Interviewer: How does a small protein grip a helical surface where greasy side chains and glycines lie among charged groups? Our target is the MI domain of Arabidopsis thaliana eukaryotic translation initiation factor 4G.

Its sequence is: QLENLSLSAIKEYYSARDENEIGMCMKDMNSPAYHPTMISLWVTDSFERKDKERDLLAKLLVNLVKSADNALNEVQLVKGFESVLKTLEDAVNDAPKAAEFLGRIFGKSVTEKVVTLTEIGRLIQ

The starting 84-residue minibinder is: MDMKEVKKLIKALVEFSPELSEDFYLDTFETFTEEQKREVFEALKIFYRLKKTPLIKAKVVYHSLKYVFKQYKADYLKEVLENN

Predicted structure:
């Protein structure tokens, strides 16, 4: 199941910090249409982790968009962010700082130029 | 870009969360490139509209703006040190 694969991949990434292995996992899943859901699972999971893991995730998402093979693109990232926003009220119940954590992920994505402020504004409005 | 409007928008940020002062935001904004100023100005307008709607979305944009202000200031300071 793609959900279990996605969550296992990010858990292993937090331990091994191997971006190439994430790329290989995404290739093996061979489901680009699932990438937005994968992103939403990773971001939501990160709300319950520590600052270090959230920083690692934010950097990973940036690197996957900037990678030479474009393992992710802006459209997929934005769709994943949109999915997180739709469930954010529920996430705050379990992780009171989820809105803060999501805002920091958005901020890094914008300053690294992997999403535009226009797209973020469209999603939030 | 109307600096009176920028001040009004920043005042709304400070009213939402007084963690950072109006002077911090204004002084930091002045260190931005023109492109960064335009980008941030658009985000400030988005925040201003959202503060009248669900608090959770306003918090997301607030923390995005705080991150951006701090990061662009850090980038500016690094450039100054490397060029001196």
């Amino acid at each position: 199941q793609l959900e279990n694969l996605s969550l296992s991949a990010i858990k292993e990434y937090y331990s091994a910090r191997d971006e190439n292995e994430i790329g290989m996992c995404m290739k093996d899943m061979n489901s680009p249409a699932y990438h937005p859901t994968m992103i939403s699972l990773w971001v939501t999971d990160s709300f319950e982790r520590k600052d270090k893991e959230r920083d690692l995730l934010a950097k990973l998402l940036v690197n996957l968009v900037k990678s030479a093979d474009n393992a992710l693109n802006e459209v997929q990232l934005v769709k994943g962010f949109e999915s997180v926003l739709k469930t954010l009220e529920d996430a705050v119940n379990d992780a009171p700082k989820a809105a803060e954590f999501l805002g920091r992920i958005f901020g890094k994505s914008v300053t690294e130029k992997v999403v535009t402020l226009t797209e973020i504004g469209r999603l939030i409005q | 870009m109307d600096m009176k409007e920028v001040k009004k928008l920043i005042k709304a940020l400070v009213e939402f969360s007084p963690e950072l002062s109006e002077d911090f935001y204004l002084d930091t904004f002045e260190t931005f490139t023109e492109e960064q100023k335009r980008e941030v100005f658009e985000a400030l307008k988005i925040f201003y509209r959202l503060k009248k709607t669900p608090l959770i979305k306003a918090k997301v944009v607030y923390h995005s703006l705080k991150y951006v202000f701090k990061q662009y200031k850090a980038d500016y300071l690094k450039e100054v040190l490397e060029n001196n």

Designer: It has to cover nonpolar surface without stranding polar groups away from water, here using its third and fourth helices. Every structure and outcome I describe is computed, plausible but unconfirmed by measurement. Residues I mention from 85 upward are the target's; lower numbers are the binder's.

Interviewer: Does the I56M/V60S/Y72H mutant show enhanced affinity over the start?

Designer: No, predicted affinity is diminished, so the start remains our working design. In helix 4, Val60 nestles against the target's Ala99, Leu102 and Phe106, whereas serine only hydrogen-bonds to Ala99's backbone. Met56 trades Leu88 and Glu89 for Val92, and His72 loses Thr111. Reduced nonpolar burial is a likely cause.

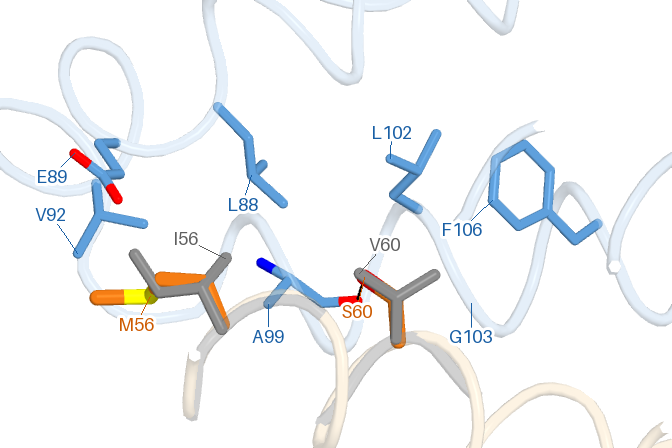
V60S and I56M near target Leu88, Val92 and Phe106, with old side chains gray, new ones orange and target residues blue. The close-ups each come from a single predicted structure, whose polar contacts are dashed; the description keeps to bonds found in a majority of the models.

Interviewer: With I56K/Y67Q/V68H, would you call the result a stronger or weaker binder?

Designer: Neither; it is predicted to be comparable, and isn't kept. Lys56 exchanges Leu88 for Val92. Further along helix 4, Gln67 lacks tyrosine's contact with Thr111, but His68 hydrogen-bonds to that threonine and reaches Val110. Gains and losses may cancel.

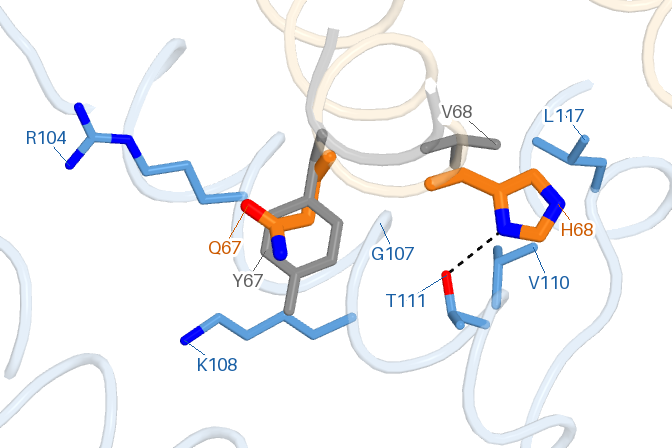
Y67Q and V68H beside target Arg104, Val110 and Thr111.

Interviewer: What's the verdict on L9Q/K52N/Y67V?

Designer: Favourable: predicted binding improves, and this becomes the working design. Val67 retains Arg104 and Gly107 while giving up Lys108 and Thr111, and neighbouring Val68 gains Val110. A compact side chain may seat the helix better. Positions 9, in helix 1, and 52, in a loop, make no lasting target contact before or after, but could contribute indirectly.

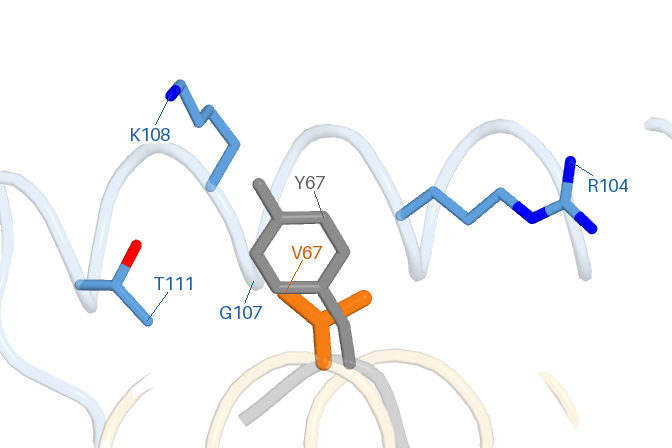
Y67V with target Arg104, Gly107, Lys108 and Thr111.

Interviewer: Does L50S/K59L/H63R enhance affinity over that design?

Designer: No, modelled affinity falls, so the changes are dropped. Their partners stay the same: position 50 in helix 3 grazes Ile124, while in helix 4, 59 meets Ala99 and 63 meets Glu100 and Gly103. Elsewhere, the binder's Glu39 and Lys57 lose hydrogen bonds to the target backbone, suggesting an indirect disturbance.

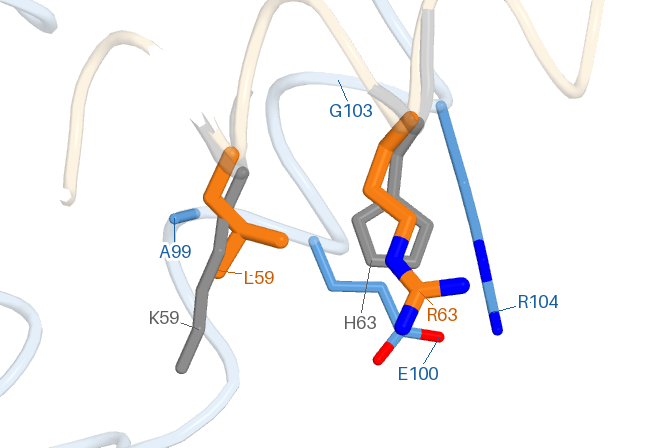
H63R and K59L near target Ala99, Glu100 and Gly103.

Interviewer: Would K57V/V68Q make a stronger or weaker binder?

Designer: Neither, by prediction, and the working design stands. Val57 still touches Ile124, but its hydrocarbon side chain cannot reproduce lysine's hydrogen bond to that backbone. Gln68 keeps valine's partners, Val110 and Thr111. A new salt bridge from binder Glu39 to target Lys113 may compensate.

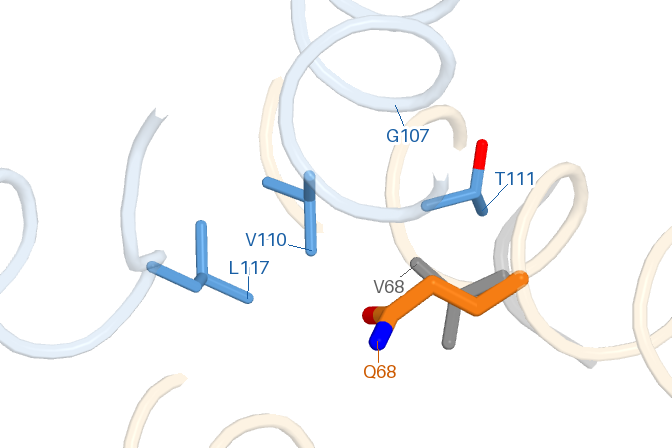
V68Q beside target Val110 and Thr111.

Interviewer: What's the verdict on A43W/V60I/V61I?

Designer: Unfavourable, with weaker binding expected, so it is set aside. Trp43 in helix 3 extends beyond Leu117 to Ile120, and Ile61 stays on Ile124. Ile60 gains Leu88 but loses Leu102 and Ile124, while Glu39 leaves Leu117. Together, the larger side chains may crowd a close fit.

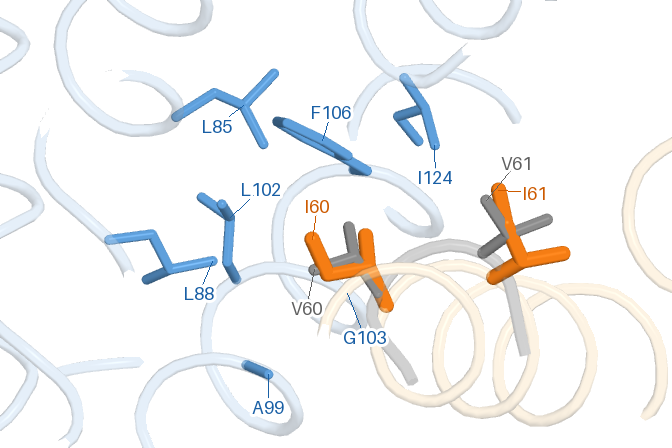
V60I and V61I among target Leu88, Leu102, Phe106 and Ile124.

Interviewer: Does R49K/S64T show enhanced affinity?

Designer: Yes, predicted affinity is enhanced, and both changes carry forward. Thr64 in helix 4 preserves serine's hydrogen bond to the Gly103 backbone, and its packing shifts from Gly103 to Phe106. Lys49 in helix 3 loses arginine's hydrogen bond to Gln125, merely brushing it. Threonine's extra methyl near an aromatic ring is an appealing explanation, though the changes come together.

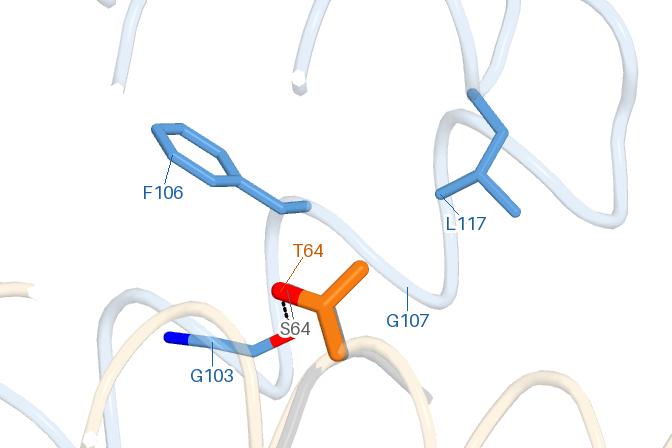
S64T beside target Gly103 and Phe106.

Interviewer: Would L50Y/V60Y/V61R be stronger or weaker?

Designer: Far weaker, by prediction, and it isn't kept. Tyr60 abandons Ala99, Leu102 and Ile124, reaching toward Leu85 and Ile120. Arg61 swaps packing against Ile124 for a hydrogen bond to Gly121's backbone. Both tyrosines also form hydrogen bonds, Tyr50 with Gln125, but these probably cannot repay forcing bulk and charge into a nonpolar patch.

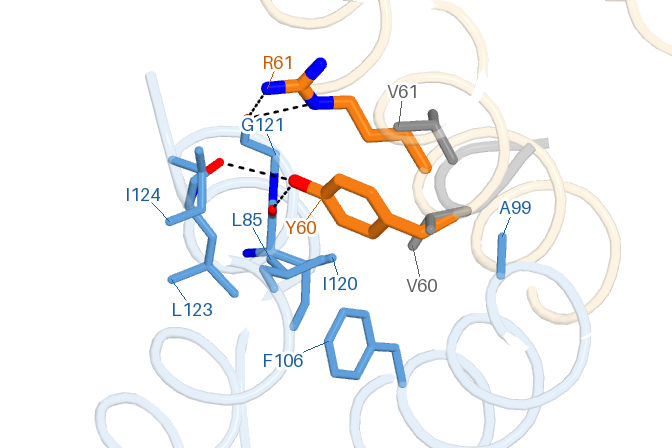
V60Y and V61R among target Leu85, Phe106, Ile120 and Gly121.

Interviewer: How do you judge T31I/H63F/T64S?

Designer: Neutral. Computed binding is about the same, so nothing carries forward. Position 31 in helix 2 remains off the interface, and Phe63 keeps histidine's partners. Ser64 holds the Gly103 hydrogen bond but loses Phe106, so that contact is either modest in value or offset, perhaps by Val68 gaining Thr111 and Leu117.

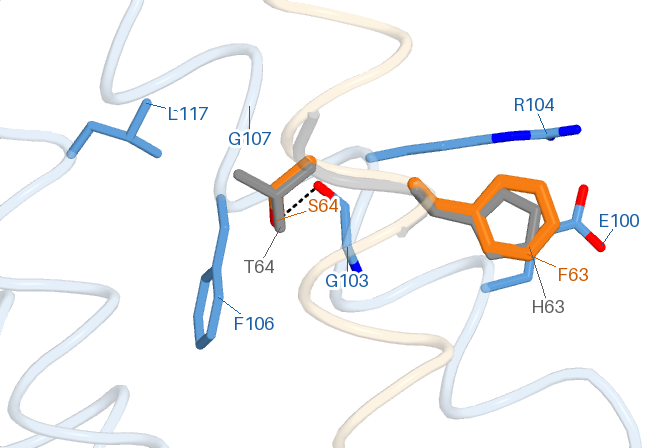
T64S and H63F near target Glu100, Gly103 and Phe106.

Interviewer: Is affinity enhanced by E39Y/V61I/T64L?

Designer: No, it is predicted to diminish, and the working design stays. Tyr39 in helix 3 adds Val110 and a hydrogen bond to Leu117's backbone; Ile61 keeps Ile124. Leu64 reaches Leu117 and Ile120 but forfeits the Gly103 hydrogen bond. Val60 also loses Leu102 and Ile124, so added bulk may unseat it.

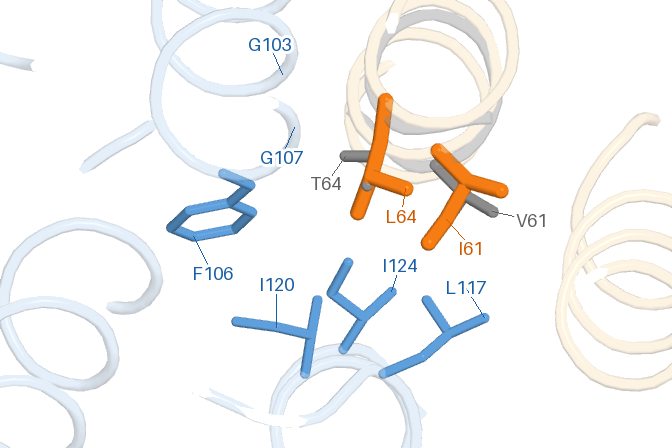
T64L and V61I with target Gly103, Phe106, Ile120 and Ile124.

Interviewer: Would you call K57W/H63R/V68Q stronger or weaker?

Designer: Much weaker in the predictions, so it is discarded. Trp57 gains Leu85 and Leu88 but sacrifices the hydrogen bond to Ile124. Arg63 forms a salt bridge with Glu100, and Gln68 adds Thr111. Meanwhile, binder Ile46 moves from Gly121 and Gln125 to Leu117, which Glu39 leaves. That rearrangement along helix 3 may outweigh the gains.

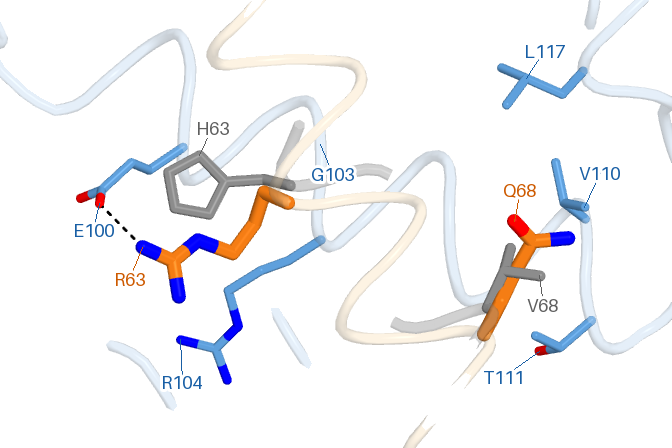
H63R and V68Q near target Glu100, Arg104, Val110 and Thr111.

Interviewer: What's the verdict on A43M/H63F/T64V?

Designer: Neutral: expected binding is comparable, and the mutant isn't adopted. Met43 adds Ile120 and Gly121, while Phe63 again lies against Glu100 and Gly103. Val64, shaped like threonine but without a hydroxyl, retains Phe106 and loses the hydrogen bond. In this combination, that bond appears dispensable.

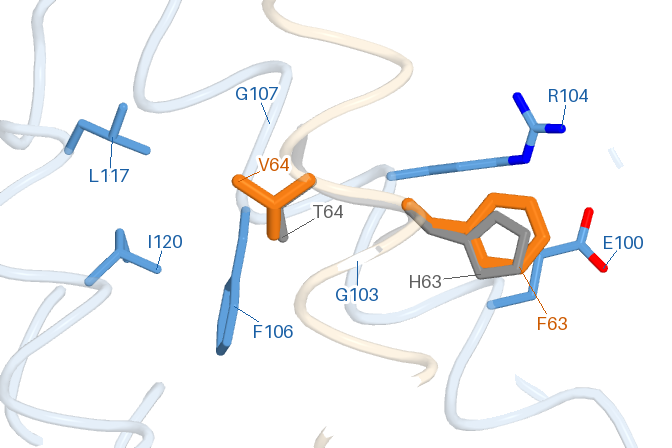
T64V and H63F beside target Glu100, Gly103 and Phe106.

Interviewer: Does L50Y/K59T/Y72W show enhanced affinity over the working design?

Designer: Yes, modelled affinity is enhanced, and all three changes are kept. Where leucine only grazes Ile124, Tyr50 rests against Gln125. Thr59 keeps Ala99 and adds Glu100. Trp72 just skims Val110 and Thr111, replacing tyrosine's firmer contact with Thr111. Glu39 also gains hydrogen bonds to the Leu117 and Thr118 backbone. Better coverage of the site's edges may help, but no single change can take the credit.

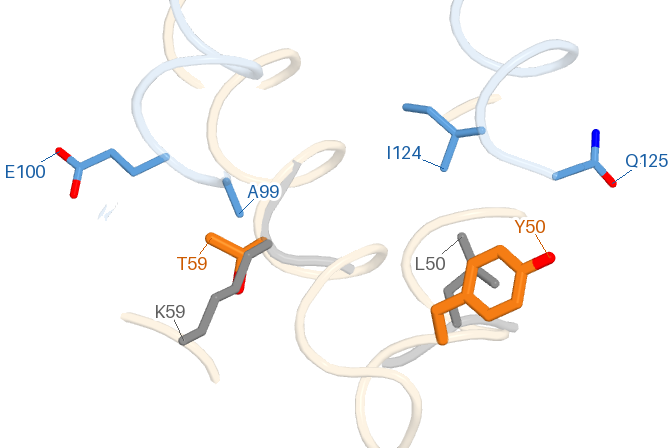
K59T and L50Y with target Ala99, Glu100, Ile124 and Gln125.

Interviewer: Would S17G/E39Q/V61A bind more strongly or more weakly?

Designer: Neither; the prediction is comparable, leaving the working design in place. Loop position 17 has no stable target contact either way. Gln39 keeps the hydrogen bond to Leu117 but loses Thr118, and Ala61 scarcely reaches Ile124. Binder Ile46 now touches Ile124, possibly making up for the smaller side chain.

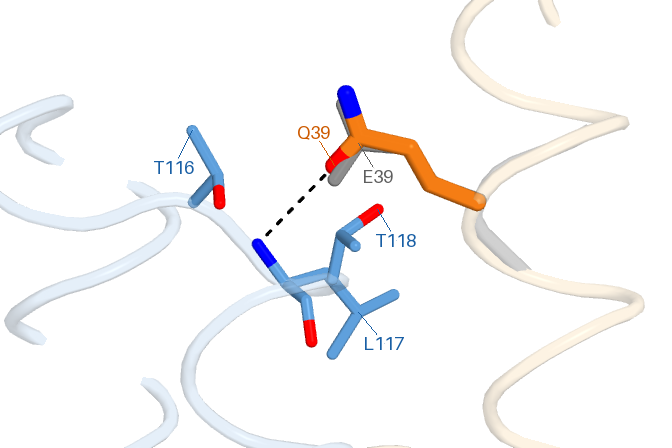
E39Q beside target Thr116, Leu117 and Thr118.

Interviewer: Which design ranks highest overall?

Designer: The one carrying L9Q/R49K/L50Y/K52N/K59T/S64T/Y67V/Y72W. It is predicted to bind far better than the start, with a confidently modelled interface.

Its sequence is: MDMKEVKKQIKALVEFSPELSEDFYLDTFETFTEEQKREVFEALKIFYKYKNTPLIKATVVYHTLKVVFKQWKADYLKEVLENN

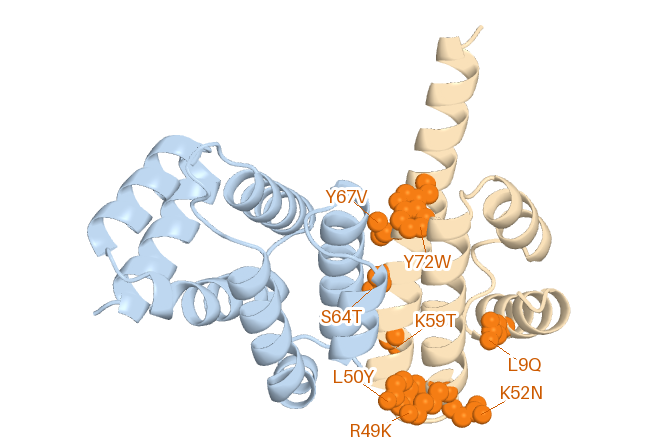
The final complex, with the target pale blue, the binder pale orange and side chains differing from the start as orange spheres.

Interviewer: What does this target want from a binder?

Designer: The predictions favour compact side chains along helix 4. Val60 sits among the target's Ala99, Leu102, Phe106 and Ile124, supported by nonpolar Ile56 and Val61. Thr64 combines a hydrogen bond to Gly103 with packing against Phe106, although serine and valine appear in comparable mutants. Val67 and Val68 cover Gly107 and Val110, and position 63 accepts a histidine or phenylalanine ring.

Around that centre, they favour polar groups that reach the target backbone, as Glu39 and Lys57 do, though individual bonds seem replaceable. Ala43, Ile46 and Tyr50 supply packing from helix 3.

As for what to avoid, every mutant replacing Val60, enlarging position 61, or placing arginine at 63 or leucine at 64 is predicted to bind more weakly. Those changes always come with others, so these cautions are inferences. Overall, the predictions favour preserving the snug nonpolar centre over adding bulk or polar bonds at its expense.